# How substitutions shape a minibinder's interface with RsfS

The starting design is an 89-residue minibinder that lays its second and third helices against RsfS, the ribosomal silencing factor from Bacillota. Helix 2 runs across the target's β-sheet, while helix 3 meets a neighbouring loop and a helical segment. All structures and binding effects described here are inferred by computation, and none has been measured.

Target sequence: MTDSKTLVREIVKVLDEKKAMNIVAIETEEVTIVSDFFVIASGMSNTHTKSLADDVEYEIKKRLGIDPEHIEGRATGWILLDYGSVIVHVFQQESREYYNLERLWTDAKVFDISDILTQD

Starting binder: NNSSEGTKKELIKAIDELLEALIAEGIRKVREAGKDVGKLPIPIVLLRISLEKVKKEVREAKPVDVDRIKALMARVRSEFRKAVERIIQ

Predicted complex (target, then binder):
């Protein structure tokens, strides 16, 4: 049994272990119906970005037994994993600035993941 | 007679029609403003995900609350239109 906060934290652990940059989690439940949380991270290249997404999918299945409901990522430099209550966005760094996704939800609370981000 | 299955089918159809209409509207608006339609994929994917969740609520309801579903559809429409406006600005 896995709640949304536990799922967020495990995704963040995988991203941190795999050297994703600028990992942020935001609480979206009160500002959009799309999910309860976004997790947003950057890869250093398109190859690293794809590897991060693959690693999240693999490790979350291994650790929690959960598959994403669907994955989008056919656009260069942006991959989305939809876990239902949590949506993961992995951007190549230039794409993150271009799309500026975080500005759509500036009113949302940041979910504190500071205890995870350097080591576990 | 408002059978639960008939009402759900009508709502699912309305949600599918809303999706197609909003995508077409967003593309048209961004093009007419002379802005980059390449920024639309994220708003469009989020719109699809949102409306799939509304459809899931319709399918699972016992019974379906039509007013609530219409309110969710209106929220999703508003969220998408805001995203389009931010591209146009």
């Amino acid at each position: 049994m896995t709640d949304s906060k536990t799922l967020v934290r495990e995704i963040v652990k995988v991203l941190d272990e795999k050297k994703a940059m600028n990992i942020v989690a935001i609480e979206t439940e009160e500002v959009t119906i799309v999910s309860d949380f976004f997790v947003i991270a950057s890869g250093m290249s398109n190859t690293h970005t794809k590897s991060l997404a693959d690693d999240v999918e693999y490790e979350i299945k291994k650790r929690l037994g959960i598959d994403p409901e669907h994955i989008e990522g056919r656009a260069t430099g942006w991959i989305l994993l939809d876990y239902g209550s949590v949506i993961v966005h992995v951007f190549q760094q230039e794409s993150r600035e271009y799309y500026n996704l975080e500005r759509l939800w500036t009113d949302a609370k940041v979910f504190d993941i500071s205890d995870i981000l350097t080591q576990d | 007679n408002n059978s639960s299955e008939g009402t759900k089918k009508e709502l699912i159809k309305a949600i599918d029609e809303l999706l197609e209409a909003l995508i077409a509207e967003g593309i048209r608006k961004v093009r007419e403003a002379g802005k980059d339609v390449g920024k639309l994929p994220i708003p469009i994917v989020l719109l699809r995900i949102s409306l799939e969740k509304v459809k899931k609520e319709v399918r699972e309801a016992k019974p379906v609350d039509v007013d609530r579903i219409k309110a969710l559809m209106a929220r999703v429409r508003s969220e998408f239109r805001k995203a389009v406006e931010r591209i146009i600005q």

Binder I42, V45, L46 and I49 face a largely hydrophobic surface that includes target W78, L80, F91 and W105. On one side, binder D36 and K39 meet target Y98. On the other, binder S50, K53, V76 and E79 gather around the target's T32–V34 loop. Each mutant is built on, and compared with, the best design so far, which I call the template.

## The middle of helix 2 and its flanks

L46F/E79Y changes both contacting helices. In the template, binder L46 rests against target W105, and binder E79 lies against target T32 and hydrogen-bonds to it. The predicted change in binding is a decrease. The mutant has no reliable modelled pose, so there are no new contacts to read. Either aromatic ring could crowd its site, and the pair doesn't tell us which matters.

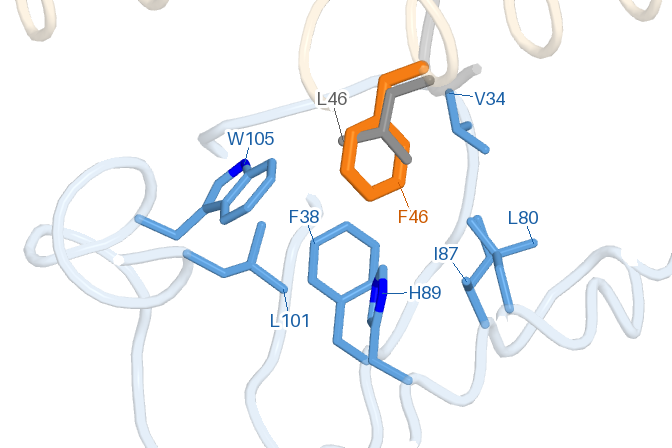
L46F is shown with the old side chain in gray, the new one in orange and target residues, including F38, H89 and W105, in blue. Each close-up shows one of several predicted models, with close polar atoms joined by dashes; the description keeps to bonds found in a majority of the models.

L46E puts a carboxylate in place of the leucine that touches target W105. The predicted affinity trails that of the template, and the binder can't be placed with confidence. The likely cost is desolvation: a charged group gives up favourable interactions with water when it enters mostly nonpolar surroundings.

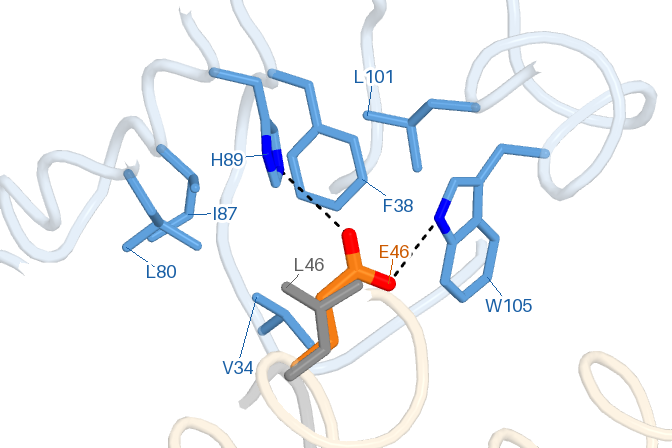
L46E is shown among target V34, F38, L80, H89 and W105.

K39D reverses the charge near the start of helix 2, where the lysine leans on target Y98. Binding is predicted to be weaker, and no dependable pose emerges. Lysine has a run of methylene groups that can lie along an aromatic ring, and the short, charged aspartate probably can't replace them.

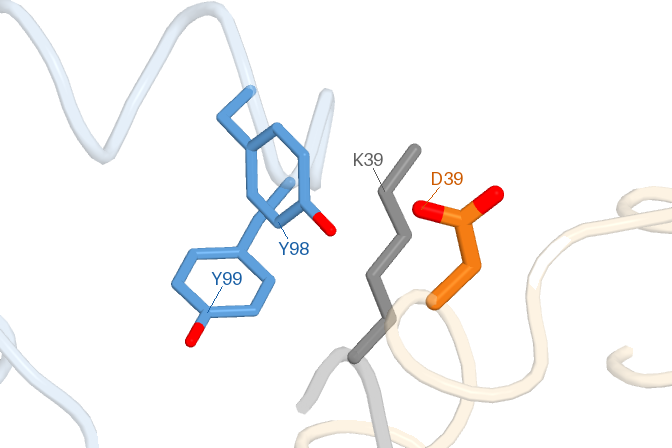
K39D is shown beside target Y98 and Y99.

V76A trims a helix 3 side chain that sits against target I33. With it in the sequence, affinity is expected to be about unchanged, and the template stays. Alanine only grazes I33, but binder E79 now contacts that residue, while binder I42 reaches target L101 and binder L46 reaches target V34. These adjustments may offset the lost packing.

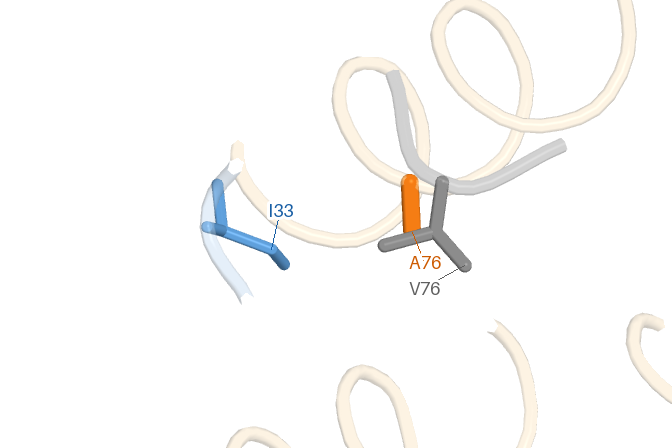
V76A is shown next to target I33.

L46K introduces a positive charge where the leucine meets target W105. The modelled interface is plausibly far less stable, with no trustworthy pose to inspect. Since both charges fare poorly here, the trouble is probably the burial of charge itself.

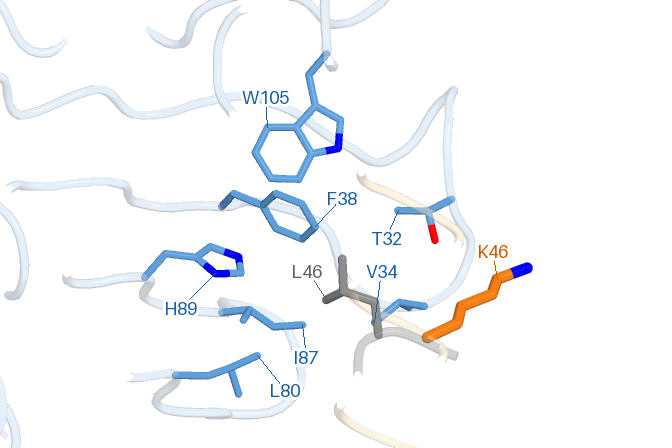
L46K is shown with target V34, F38, L80, H89 and W105.

V76K swaps the valine against target I33 for a long, charged side chain. The computed effect is a drop in binding, and the pose is uncertain. Given that alanine is tolerated, this position seems able to lose some hydrophobic surface more easily than it accepts extra length and charge.

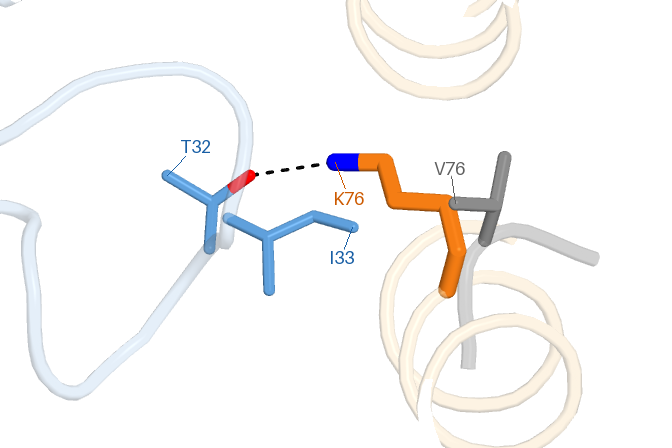
V76K is shown near target T32 and I33.

## The two ends of the helix 2 contact

S50Y/K53S alters two residues facing the target loop. Binder S50 touches target I33, while binder K53 lies along target V34 and hydrogen-bonds to the backbones of target V34 and G84. The predicted affinity falls far short of the template's, and no convincing pose is found. Serine is probably too short to make the lysine's hydrogen bonds, and tyrosine may crowd the loop, but the two effects can't be separated.

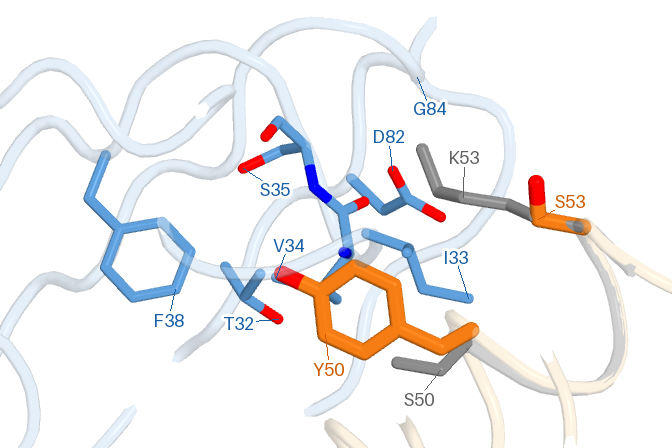
S50Y/K53S is laid onto the template's pose, near target I33, V34, D82 and G84.

K39Y/R75T replaces the lysine on target Y98 and a helix 3 arginine that only brushes target V31, T32 and I33. Modelled binding is weaker. Binder Y39 settles against target Y99 instead, and T75 makes no consistent contact. Elsewhere, binder K53 loses its hydrogen bond to the target G84 backbone, and binder R86 comes close to the like-charged target R103. Such scattered changes suggest a shift in how the binder sits, which either substitution could cause.

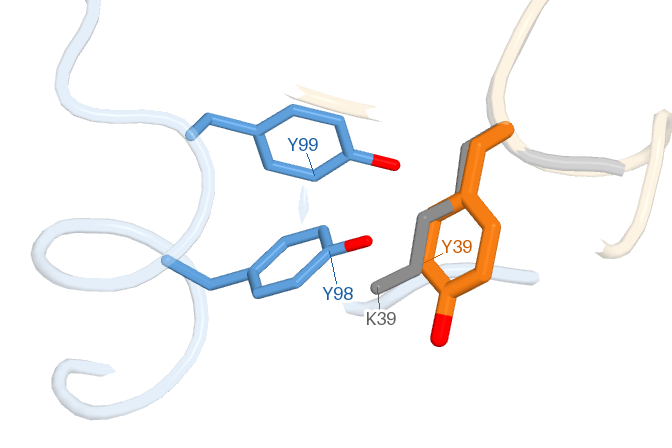
K39Y is shown by target Y98 and Y99, with the old binder laid onto the new pose.

K39M exchanges that same lysine on target Y98 for an uncharged chain of similar shape. Affinity is expected to stay about level, so the starting design remains the template. Methionine makes only glancing contact with target Y98 and Y99. The positive charge therefore looks dispensable, and a long, flexible side chain may be what suits this edge.

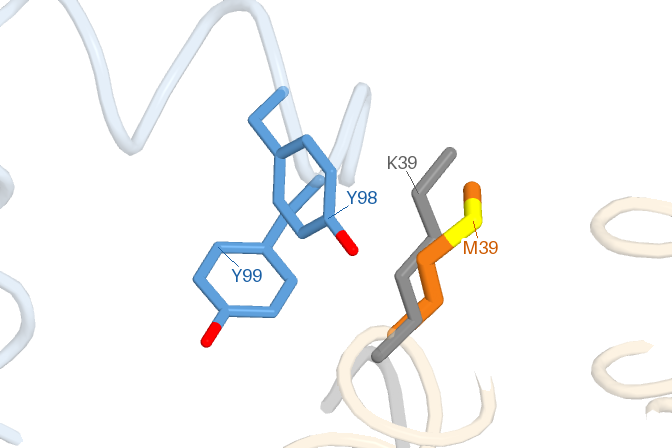
K39M is shown alongside target Y98 and Y99.

## The face of the β-sheet

I49L moves a branch point in a helix 2 residue that contacts target V34, L80, D82 and I87. The predicted interface is plausibly far more stable, and this mutant becomes the template. Binder L49 nestles against target H70 and L80, binder L46 gains contact with target V34, and binder K82 forms a salt bridge with target D107. Leucine has the same volume as isoleucine but branches farther from the backbone and is generally more comfortable in a helix. That shape may let both helices seat better.

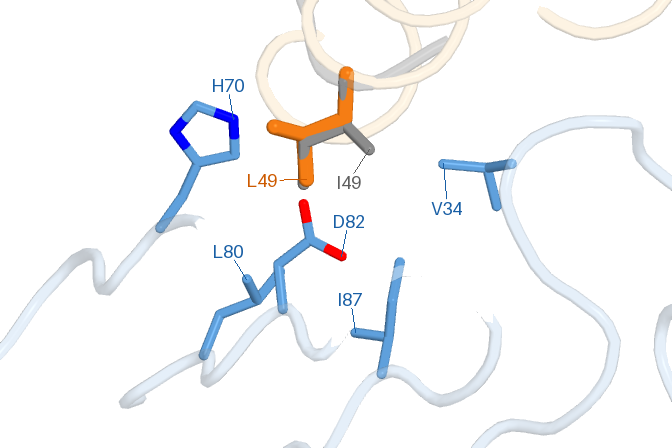
I49L is shown against target V34, H70, L80, D82 and I87.

L49Y puts an aromatic ring where the new leucine meets target H70 and L80. The predicted change is a large decrease in binding. Tyrosine keeps both partners, touches target V34 and even hydrogen-bonds to target H70. However, binder V45 loses contact with target E72, and binder K53 and R86 lose their hydrogen bonds to the backbones of target G84 and L104, respectively. The ring may prop the binder away from the surface, so that good local contacts come at the expense of distant ones.

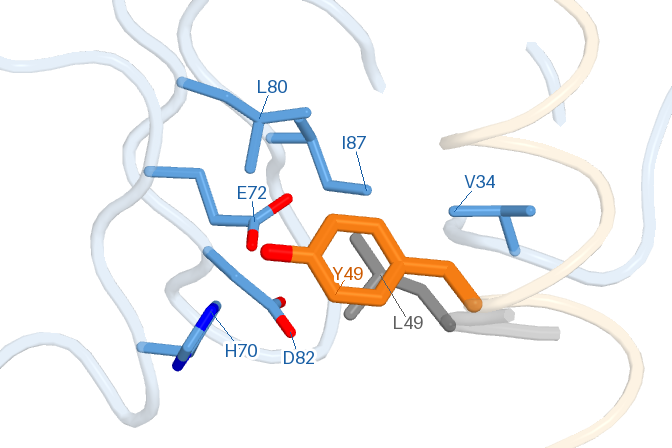
L49Y is shown with target V34, H70, E72 and L80.

## The aromatic patch around target W78 and Y99

P41D replaces a proline early in helix 2 that only skims target W78. The computed affinity exceeds that of the template, and P41D is carried forward with I49L. Binder D41 lies against target Y99 and hydrogen-bonds to it. Binder K39 gains a hydrogen bond to the target Y98 backbone, while the backbone of binder G38 loses one to Y98. The likely benefit is a polar partner for Y99, which proline's side chain cannot supply.

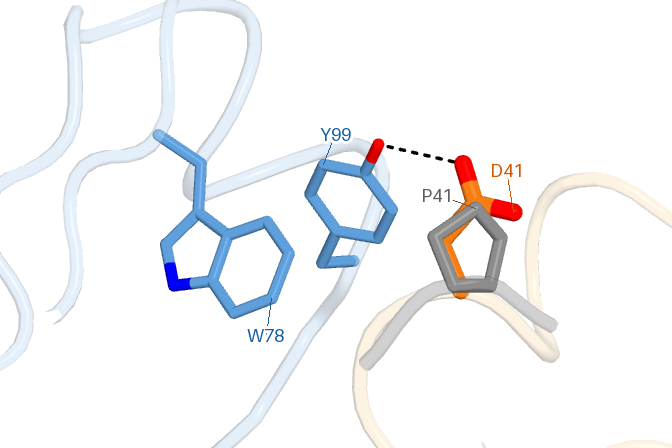
P41D is shown near target W78 and Y99.

P43F enlarges a nearby binder proline that rests on target L104. Binding is predicted to weaken. The phenylalanine reaches target L101, L104 and W105, and binder I42 also picks up L101. Against that, the hydrogen bonds from binder K39 to the target Y98 backbone and from binder D41 to target Y99 disappear, as does the salt bridge between binder K82 and target D107. Binder R86 also approaches target R103. Making room for the ring apparently costs more in polar interactions than it returns in packing.

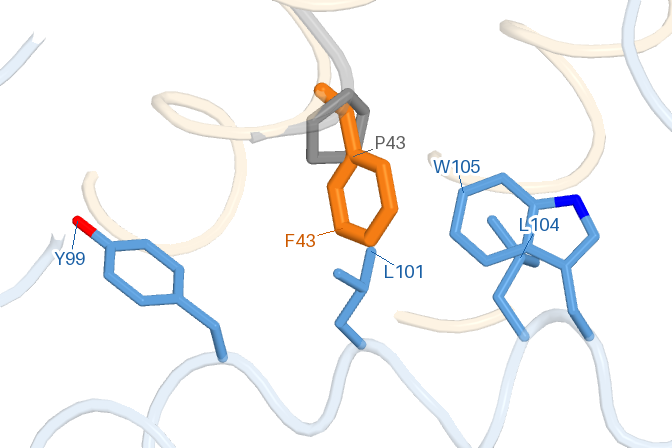
P43F is shown among target Y99, L101, L104 and W105.

I42W adds bulk to a residue tucked among target W78, F91 and Y99. Once it is in place, affinity is expected to be far lower. Tryptophan contacts target W78, L80 and Y99 but no longer F91. The same polar links from binder K39, D41 and K82 are lost as with P43F. The indole is probably too large for the space that isoleucine fills, and displaces its neighbours.

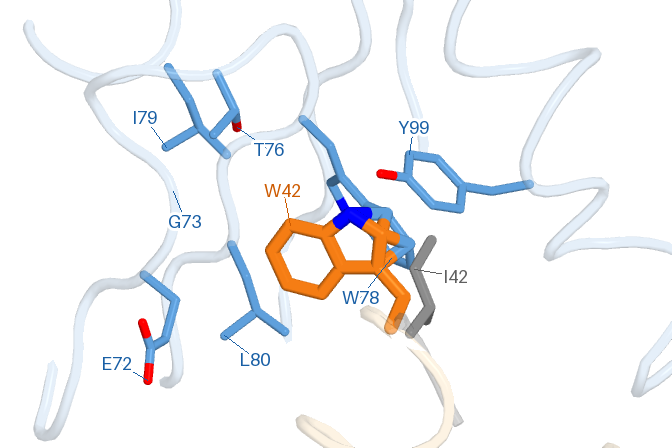
I42W is shown with target E72, W78, L80 and Y99.

## Along helix 3

K35V/A83I changes a binder loop lysine with no regular target contact and a helix 3 alanine that scarcely reaches target L104. The modelled interface is plausibly more stable, and both substitutions join the template. Binder V35 still has no lasting contact, whereas I83 fits against target L104 and W105. Binder L46 gains target H89, and binder P43 gives up L104. Filling space beside L104 and W105 is a reasonable explanation, but neither substitution is tested alone, so the credit belongs to the pair.

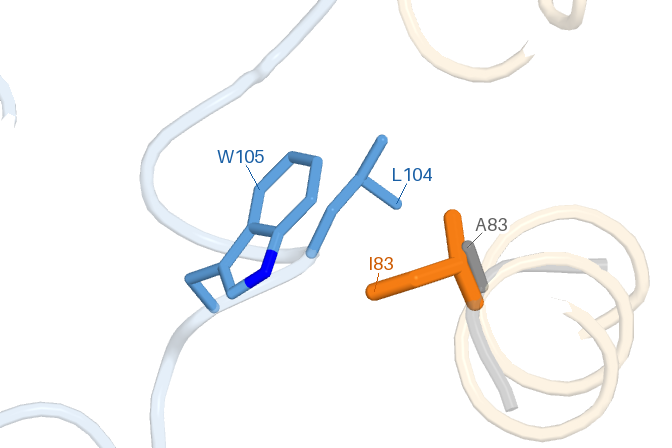
A83I is shown beside target L104 and W105.

R75T now appears by itself. In this template the arginine hydrogen-bonds to the backbone of target E29 and leans on target I33. Essentially no change in binding is predicted, and the template keeps R75. Threonine only brushes I33, and binder L46 and E79 lose contact with target H89 and V31, respectively. The contacts don't explain why these losses cost so little. The result hints that K39Y was the larger problem in K39Y/R75T, although the background differs.

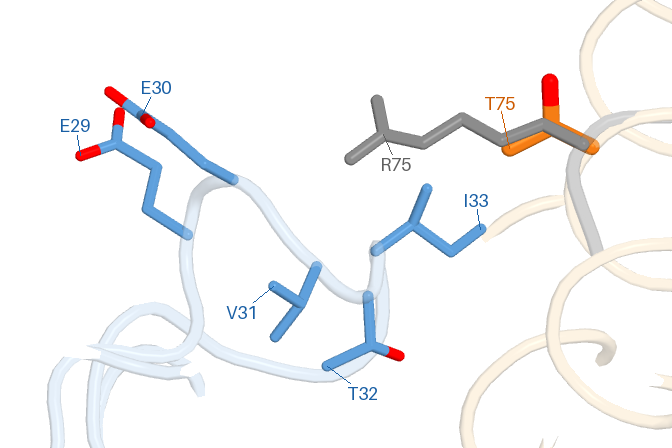
R75T is shown along the target loop from E29 to I33.

## Helix 2 across the sheet and loop

L49S puts a small polar residue in place of the leucine, which now contacts target H70, L80 and D82. The predicted affinity is below the template's. Serine makes only marginal contact with target V34, H70 and D82, and probably leaves the site underfilled. Taken with isoleucine and tyrosine, it suggests that this site is selective for both size and shape.

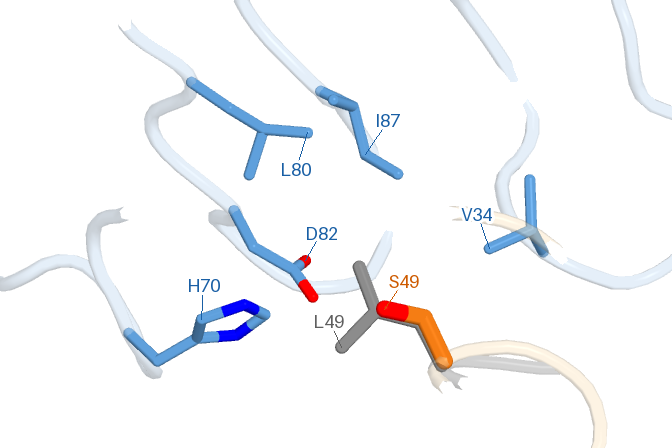
L49S is shown facing target V34, H70, L80 and D82.

D41E adds a methylene to the aspartate that touches and hydrogen-bonds to target Y99. Computed binding is about the same, so D41 stays. Glutamate preserves both interactions and also reaches target W78. A carboxylate within range of Y99 seems to matter more than the exact length of the side chain.

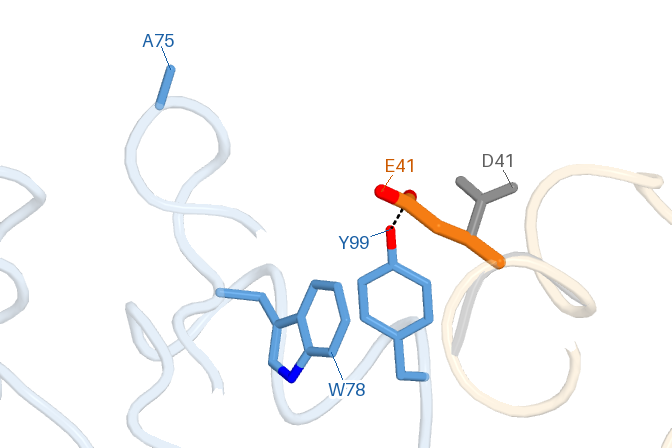
D41E is shown with target A75, W78 and Y99.

V54I slightly extends a helix 2 valine that just grazes target I33. With this substitution, affinity is expected to be effectively unchanged, and V54 is retained. Isoleucine does make fuller contact with I33, but that residue already meets binder S50, R75 and V76, so there may be little left to gain.

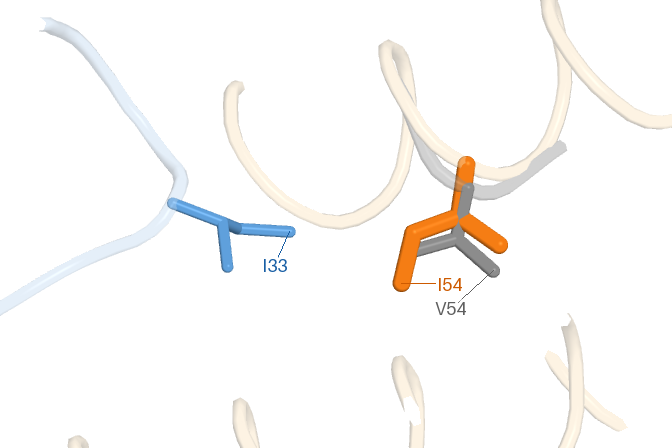
V54I is shown beside target I33.

## The whole interface

The best design in the series is K35V/P41D/I49L/A83I. It is predicted to bind far better than the starting design, and its interface is modelled with confidence.

Final binder: NNSSEGTKKELIKAIDELLEALIAEGIRKVREAGVDVGKLDIPIVLLRLSLEKVKKEVREAKPVDVDRIKALMARVRSEFRKIVERIIQ

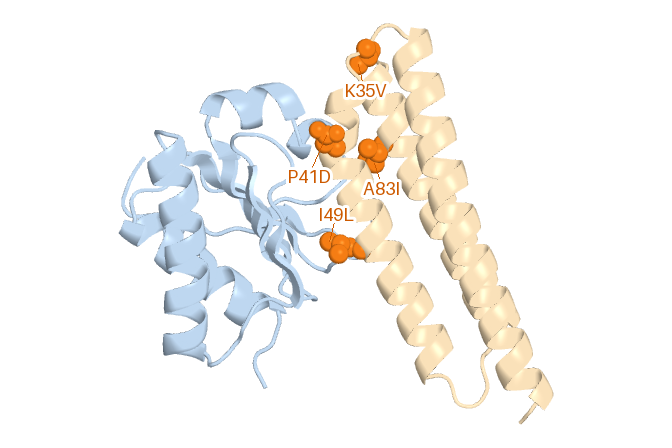
The final complex is shown with the target in pale blue, the binder in pale orange and the side chains of K35V/P41D/I49L/A83I as orange spheres.

Against RsfS, the predictions favor a core of medium-sized aliphatic side chains on helix 2. Binder I42 fits among target W78, F91, Y99 and L101, binder L46 meets target F38, H89 and W105, and binder L49 covers target H70, L80 and D82. Leucine at 49 is the clearest preference, ahead of isoleucine, tyrosine and serine. On helix 3, binder I83, favored together with V35, extends the packing to target L104 and W105.

Around that core, the favored models have polar side chains that reach specific partners. Aspartate or glutamate at binder 41 pairs with target Y99, binder K53 with the backbones of target V34 and G84, binder E79 with target T32, and binder K82 and R86 with target D107. Of these positions, only 41 is tested alone. The margins allow more freedom, with similar predicted binding for lysine or methionine at binder 39, valine or isoleucine at 54, arginine or threonine at 75, and valine or alanine at 76.

The predictions argue against either charge at binder 46, lysine at 76, aspartate at 39, serine at 49 and the S50Y/K53S pair. They also disfavor the aromatic rings tried at 42, 43 and 49, each of which finds new local contacts while polar interactions are lost elsewhere.